# Mutational analysis of a minibinder against a Helcococcus ATP-binding protein

The target is an ATP-binding protein from Helcococcus.

Target sequence: MYKGGQMEYFFYKEFCGGIKNINKLVDKILKDVTPILNEDLLFDIRLILNELLINCHEHGNKYDEKKCIELEFMINDKTIYFSVRDEGKGITDRKTYENSECKCHGRGLILVESLVDDIKFEKNKVKCFIKL

Starting binder sequence: MSRELRREVTRALFRLAFEKKYERRQELAEEGDEEEAEEEEWELMRYYYRLVSERYDEFLREEAEYGEEEGDEGRVEQIIKRQLQRLKEEL

Co-folded model of the target and the binder:
Amino acid sequence: MYKGGQMEYFFYKEFCGGIKNINKLVDKILKDVTPILNEDLLFDIRLILNELLINCHEHGNKYDEKKCIELEFMINDKTIYFSVRDEGKGITDRKTYENSECKCHGRGLILVESLVDDIKFEKNKVKCFIKL
Amino acid sequence: MSRELRREVTRALFRLAFEKKYERRQELAEEGDEEEAEEEEWELMRYYYRLVSERYDEFLREEAEYGEEEGDEGRVEQIIKRQLQRLKEEL
Repeated sequence: MYKGGQMEYFFYKEFCGGIKNINKLVDKILKDVTPILNEDLLFDIRLILNELLINCHEHGNKYDEKKCIELEFMINDKTIYFSVRDEGKGITDRKTYENSECKCHGRGLILVESLVDDIKFEKNKVKCFIKL
Repeated sequence: MSRELRREVTRALFRLAFEKKYERRQELAEEGDEEEAEEEEWELMRYYYRLVSERYDEFLREEAEYGEEEGDEGRVEQIIKRQLQRLKEEL
């Protein structure tokens, strides 16, 4: 039986907490998708997930571990899709990023942009796509 | 410059940083400070991501000096090597 005819993976979770919960979530996702993706994609996905989720925690939620992060992650035949949402204001984070004093935080999204084919911002939600 | 090249540069920078992070994690484990190793690993990850972001930003700035009509691959390779060397020195 051919198992590779449709490469689908779906993961959704809304969670609170800090960096420890982010690390555990990323590790679980990478473990789940290791059998179906090549090493370059696994490397890229780990970087992207870490940066997106850390950005939610640091910039969106302002390090408030009581605030939640929503992650949606999907793989199908044509794309890898990432969506993260925090409880921040999103657009205000862009203005903060343009002030040079916060360059280090904004640089994480620049690195995500270098790895994905498309990135879109919708208020407090970030969507990323990798074309397969 | 293509997205594939930018992706390759980012991967090269991170692979170098991750190699150093792994070496540091091993040193801490050998000293028997497992609890400190976990917290230091997070601090190192944030620090190395900052360094990589700075090197990538410099790569983008230097690459932009040549524009699309200057697409000299030899010069782009020199910029990449310089940024990798600078990162190596900072790690």

Every structure and binding outcome described here is a computational prediction rather than a measurement.

## 1. R3M+Y56S

The starting design serves as the first baseline. In its first helix, R3 hydrogen-bonds to the backbone of target V116 and rests against target D117; in its second, Y56 lies against target I110, L111 and S114. R3M+Y56S is expected to be a much weaker binder and is discarded. The mutant cannot be placed reliably on the target. Methionine lacks a side-chain hydrogen-bond donor and serine covers far less surface than tyrosine, so either mutation could be responsible.

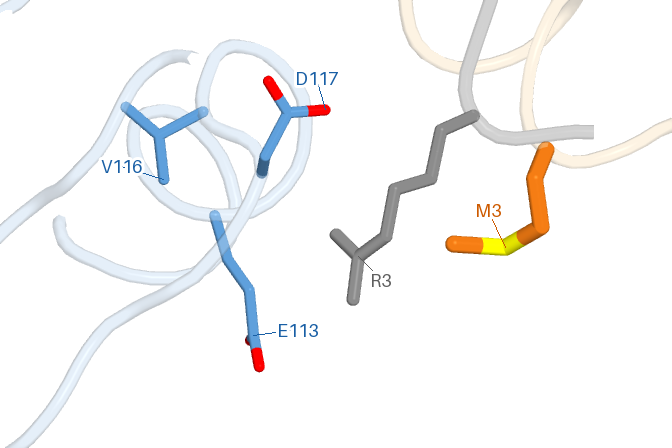
R3M near target E113, V116 and D117, with the old side chain in gray, the new one in orange and target residues in blue. Throughout, dashed lines are the polar contacts of just the one model drawn; a bond that most other predictions lack is treated as absent in the text.

## 2. R3H+S53Q

R3H+S53Q replaces the arginine bonded to target V116, along with a helix 2 serine that touches target R107 and hydrogen-bonds to its backbone. The modelled interaction is essentially unchanged, so the baseline stays. Binder H3 keeps the bond to V116 and touches target S114, while binder Q53 bonds to the backbone of target R107 and G108 and contacts R107 and L111. Both replacements appear able to take over the original polar roles, without a net gain.

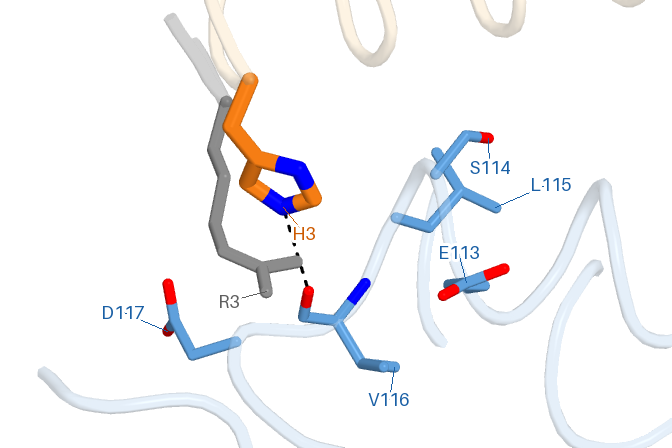
R3H beside the target segment from E113 to D117.

## 3. R7Y

Binder R7, in helix 1, forms a salt bridge with target D117, lies against target L115 and hydrogen-bonds to the L115 backbone. With R7Y, the modelled interaction gets much weaker, and arginine is retained. No dependable binding arrangement emerges. A rigid, neutral ring probably cannot reproduce the combination of reach, positive charge and hydrogen bonding that arginine supplies.

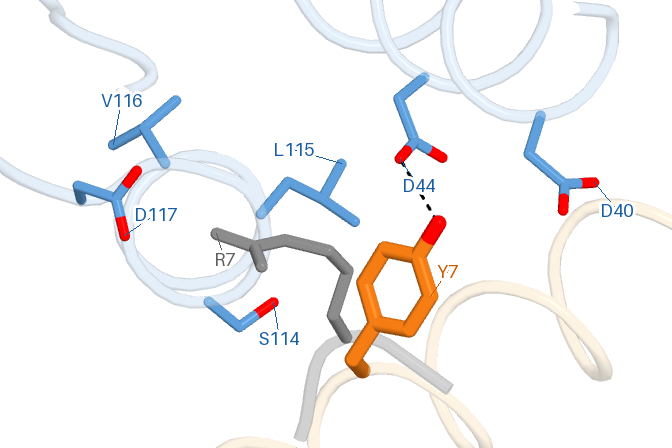
R7Y with target D40, D44, L115 and D117.

## 4. R6K+R7I

R6K+R7I alters neighbors in helix 1: R6, which only grazes target S114, and R7, which engages target L115 and D117. This mutant is expected to be a weaker binder and is not kept. Binder K6 contacts target S114, and binder Y49 gains packing and a hydrogen bond with target N50. Binder I7 still touches L115 but makes neither the backbone bond nor the salt bridge. Those losses are a plausible cause, although the two mutations are not separated here.

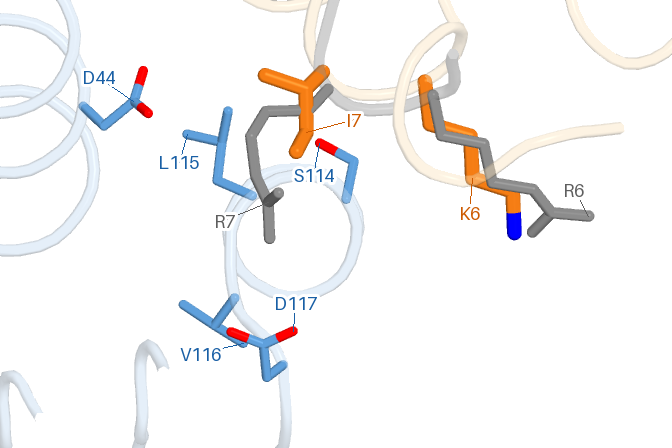
R6K+R7I near target D44, S114, L115 and D117.

## 5. R7E

R7E reverses the charge of the binder residue that pairs with target D117 and bonds to target L115. The modelled interaction becomes much weaker, leaving the baseline as it is. The mutant's contacts cannot be assigned with confidence. Glutamate cannot donate the backbone hydrogen bond, and its carboxylate is likely to be repelled by target D117.

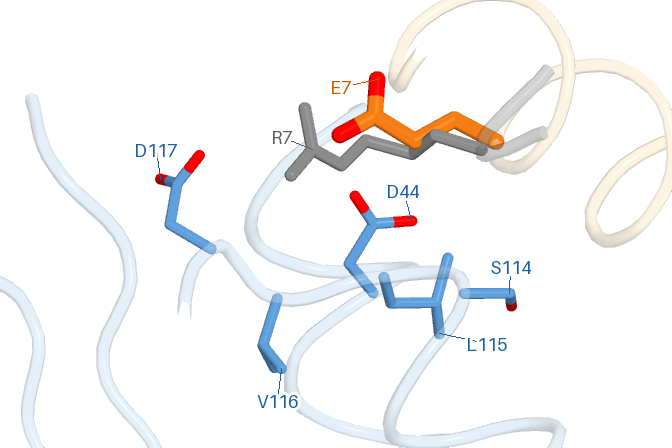
R7E with target D44 and residues S114 to D117.

## 6. S53N

In helix 2, S53N puts a short amide in place of the serine bonded to the backbone of target R107. A weaker binder is expected, and the mutation is dropped. Its placement on the target is uncertain. Since glutamine is tolerated here in mutant 2, size alone is an unlikely explanation; the particular geometry of asparagine may fit poorly.

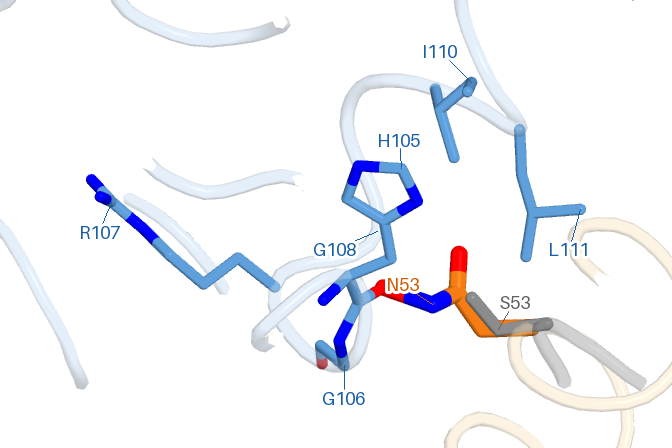
S53N near target H105 to G108, I110 and L111.

## 7. M45N+S53V

M45N+S53V changes two helix 2 residues: M45, which brushes target I54, and S53, which bonds to target R107. The modelled interaction stays about the same, and neither mutation is adopted. Binder N45 has no persistent target contact, V53 sits against target R107 and L111, and binder R6 gains contact with target S114. The serine's hydrogen bond seems dispensable, perhaps because nonpolar packing compensates.

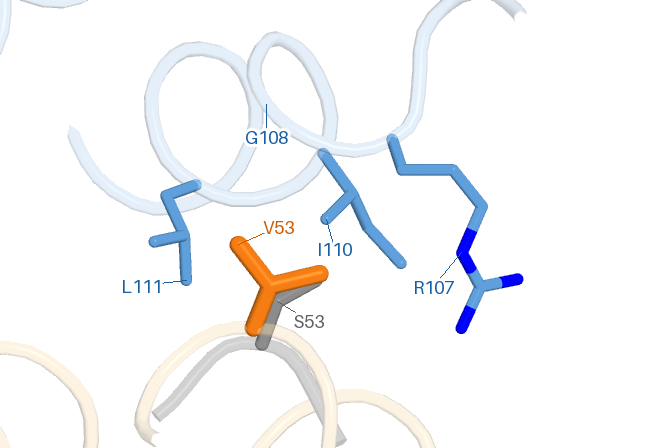
S53V beside target R107, G108, I110 and L111.

## 8. R3H

R3H alone replaces the helix 1 arginine that contacts target D117 and the backbone of target V116. The mutant is expected to bind about as well as the baseline, which stays in place. Histidine preserves the backbone hydrogen bond but not the D117 contact, suggesting that this position needs neither the length of arginine nor its full charge.

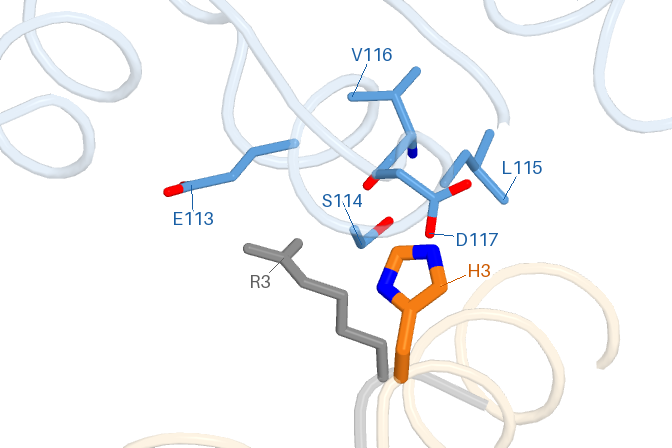
R3H with target E113, S114, L115, V116 and D117.

## 9. R11N

Binder R11, in helix 1, forms salt bridges with target D40 and D44 and lies against D40 and target F43. R11N makes the modelled interaction weaker and is rejected. The prediction does not settle on a bound position. Asparagine is short and neutral, so it probably gives up both the attraction to the acidic pair and much of the packing.

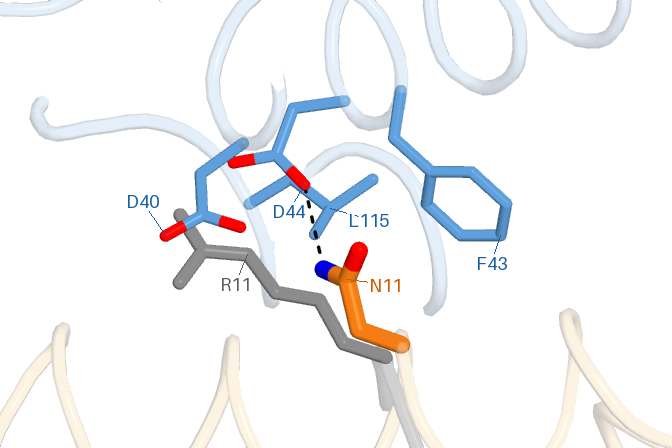
R11N near target D40, F43, D44 and L115.

## 10. R7L

R7L substitutes an aliphatic side chain for the arginine that engages target L115 and D117. The mutant is expected to be a weaker binder, so R7 remains. No reliable contacts can be read from the model. The penalty is smaller than with tyrosine or glutamate, possibly because leucine suits the nonpolar side chain of L115, although it cannot replace the polar interactions.

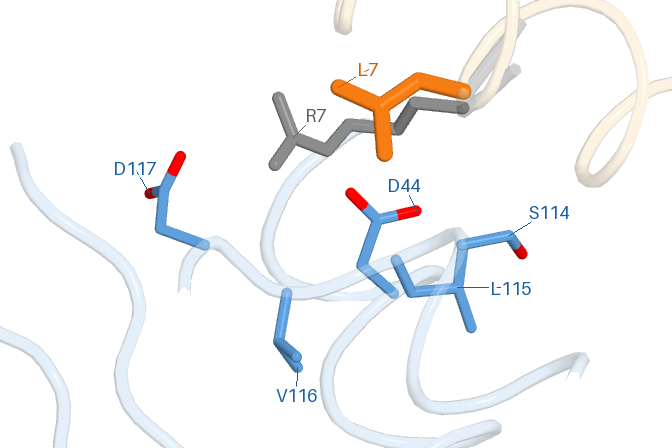
R7L beside target D44, L115 and D117.

## 11. E40I+W42Y

E40I+W42Y lies in helix 2, where binder E40 has no lasting target contact and W42 rests on target I19 and I54. The modelled interaction gets stronger, and this mutant becomes the baseline. Binder I40 still makes no steady contact. Y42 keeps the I19 contact and hydrogen-bonds to target E58, while binder R46 gains a salt bridge with target E51 and packing against I54. The smaller, hydroxyl-bearing ring may better suit this partly acidic surface, but a contribution from E40I cannot be excluded.

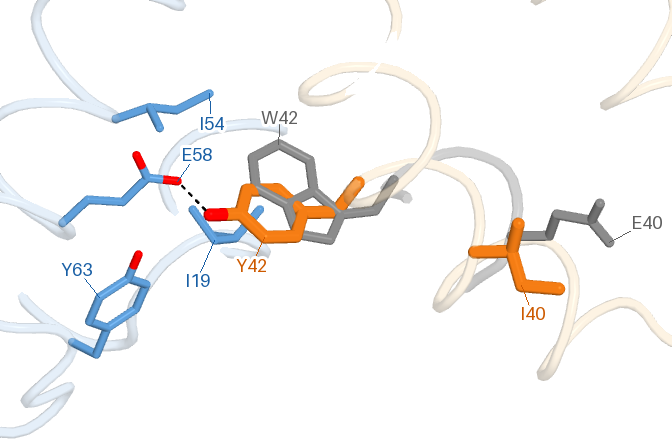
E40I+W42Y with target I19, I54, E58 and Y63.

## 12. Y56K

Y56K exchanges the helix 2 ring that covers target I110, L111 and S114 for a flexible, charged chain. Compared with the new baseline, a much weaker binder is expected, and Y56 is kept. The mutant finds no convincing position on the target. Lysine is probably a poor cover for this largely hydrophobic patch, which suggests that Y56S also contributes to the outcome of mutant 1.

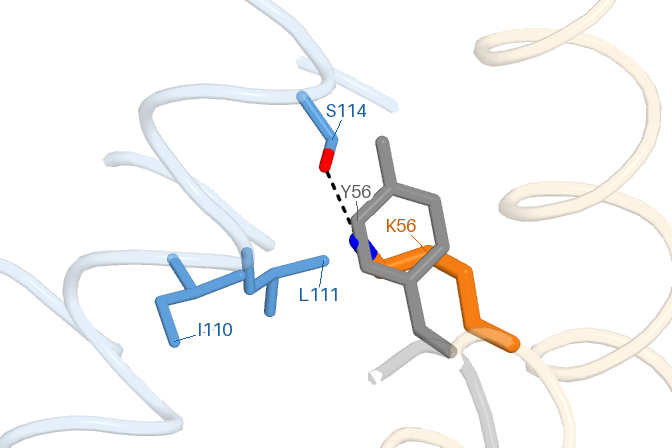
Y56K beside target I110, L111 and S114.

## 13. M45Y

In the current baseline, M45 of helix 2 leans on target I54. M45Y is expected to be a stronger binder and is carried forward. Tyrosine keeps the I54 contact and adds both packing and a hydrogen bond with target E51, a likely source of the gain. Elsewhere, binder E38 meets target K20, and binder Y49 contacts target L111 and bonds to the backbone of target G108. Binder F18 loses contact with target F43, and binder S53 loses its bond to target R107 and its packing against L111.

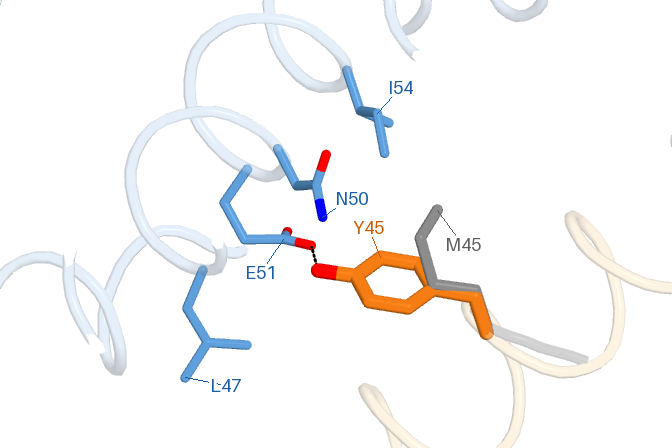
M45Y near target L47, N50, E51 and I54.

## 14. L87V

L87V shortens a helix 3 residue that has no regular contact with the target. The modelled interaction gets weaker, so leucine stays. Valine also makes no steady contact, and binder E38 no longer touches target K20. The contacts do not clearly explain the result; the lower helix propensity of valine or altered packing within the binder may play a part.

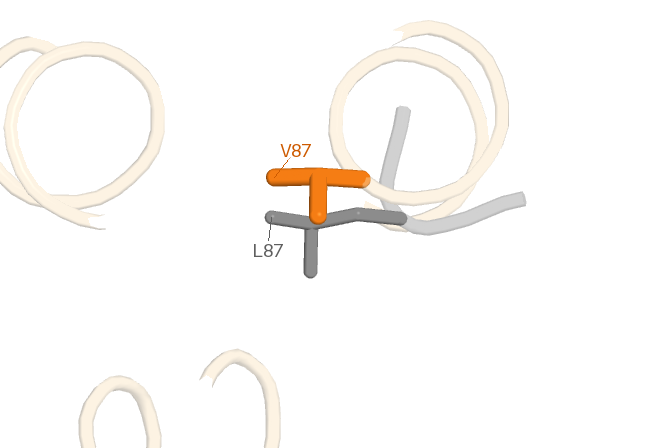
L87V, with no target residue close enough to be drawn.

## 15. S53V

S53V is tested alone, on a baseline in which the serine only skims target I110 and L111. Predicted binding is little changed, and the mutation is not retained. Valine packs more fully against both residues, but extra nonpolar contact here apparently adds little, in agreement with mutant 7.

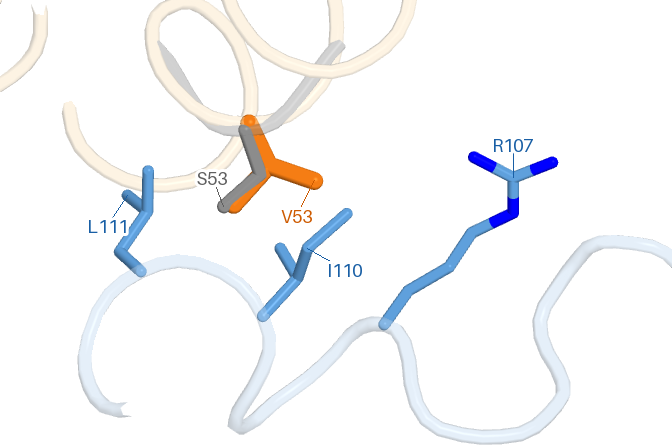
S53V with target R107, I110 and L111.

## 16. F14A

Binder F14, in helix 1, sits against the hydrophobic target residues F43, L47 and L111, and F14A removes its ring. The modelled interaction gets stronger, and the mutation joins the baseline. Alanine touches only F43, while binder R6 gains contact with target S114 and binder D57 with target I110. One possible reading is that the bulky ring keeps the helices from seating well, and that a methyl group lets them settle against the target.

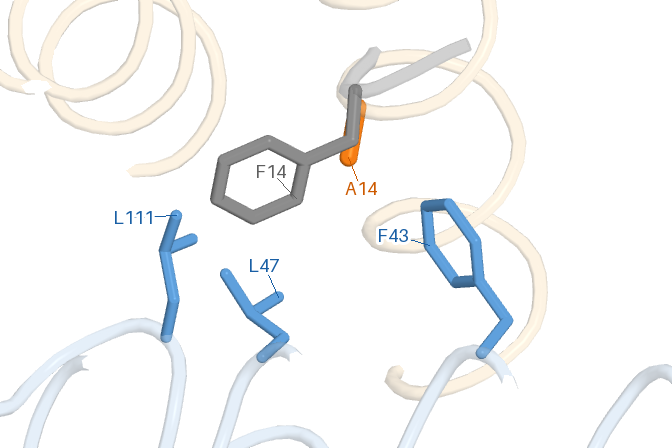
F14A near target F43, L47 and L111.

## 17. R7D

R7D places a short acidic side chain where arginine still bridges to target D117 and bonds to target L115. This mutant is expected to be a much weaker binder and is set aside. Its bound arrangement is unresolved. As with glutamate, lost hydrogen bonding and repulsion from D117 are the likely causes.

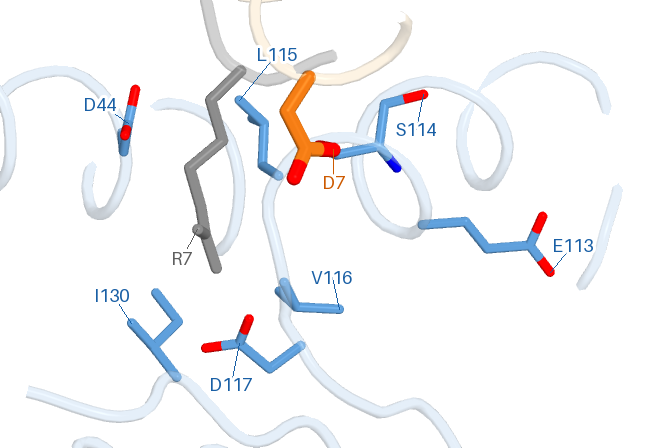
R7D with target D44, E113 to D117, and I130.

## 18. R3K

R3K keeps the positive charge of a helix 1 residue whose contact in the baseline is a hydrogen bond to the backbone of target V116. The modelled interaction holds roughly steady, and the baseline is unchanged. Lysine makes the same bond, and binder D57 gains a salt bridge with target R107 without evident benefit. As with histidine, an alternative donor seems sufficient.

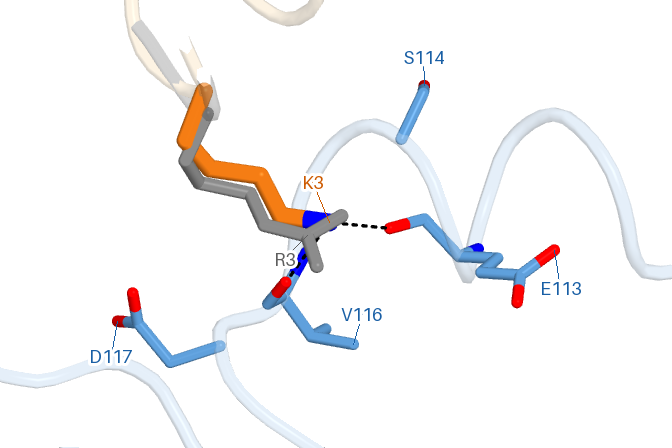
R3K beside target E113, S114, V116 and D117.

## 19. Q26A

Q26A trims a helix 1 glutamine that makes no sustained target contact. The mutant is expected to be a comparable binder and is not adopted. Alanine likewise stays clear of the target, and both residues suit a helix, which probably explains the lack of effect.

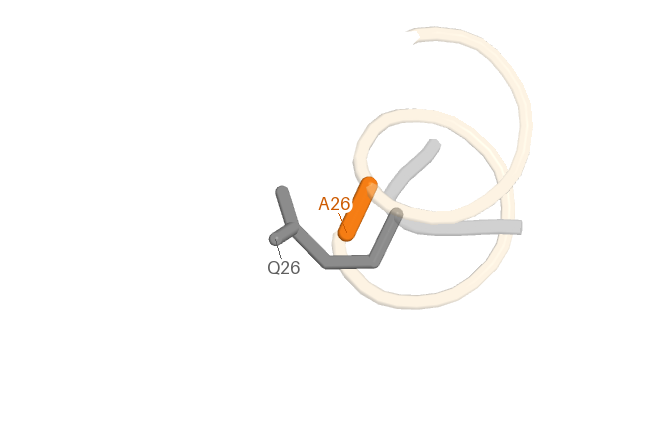
Q26A, with no target residue near enough to appear.

## Final design and preferences of the target

The best design carries F14A+E40I+W42Y+M45Y. It is expected to be a much stronger binder than the starting design, and its interface is predicted with confidence.

Final binder sequence: MSRELRREVTRALARLAFEKKYERRQELAEEGDEEEAEEIEYELYRYYYRLVSERYDEFLREEAEYGEEEGDEGRVEQIIKRQLQRLKEEL

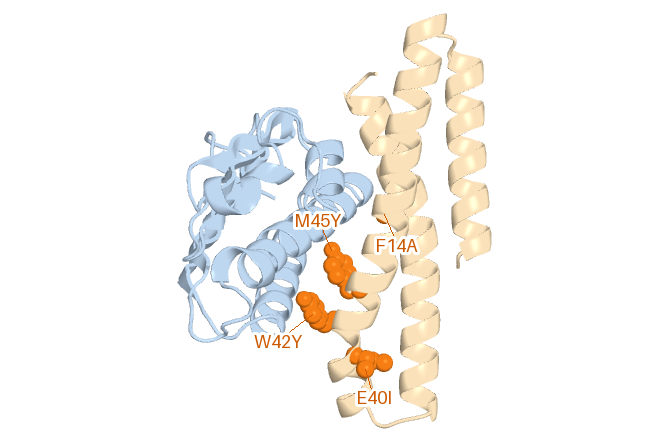
The final complex, with the target in pale blue, the binder in pale orange and side chains that differ from the start as orange spheres.

Along helix 1, the predictions favor long, positive side chains facing the target's aspartates. Binder R7 pairs with target D117 and bonds to the backbone of target L115, and every mutant that replaces it is predicted to be weaker, especially with an acid or tyrosine. Binder R11 bridges target D40 and D44 and is preferred to asparagine; binder R15 also pairs with D40 but is untested. Position 3 accepts arginine, histidine or lysine, each bonding to target V116. At position 14, alanine is favored over phenylalanine despite the hydrophobic surroundings.

Along helix 2, the predictions favor tyrosines. Binder Y56 covers target I110, L111 and S114, while Y45 combines packing on target I54 with a hydrogen bond to target E51. Binder Y42 plays a similar role at target I19 and E58, although its benefit is seen only together with E40I. Binder Y49, against target L47, E51 and L111, and R46, paired with target E51 and E58, also line this face but are not varied.

The predictions argue against removing the positive charge at binder positions 7 and 11, or placing lysine at 56, asparagine at 53 or valine at 87, even though the last lies outside the interface. They favor a binder with arginines at the target's acidic patches, tyrosines where hydrophobic surface borders polar groups, and a small side chain at position 14, opposite target F43.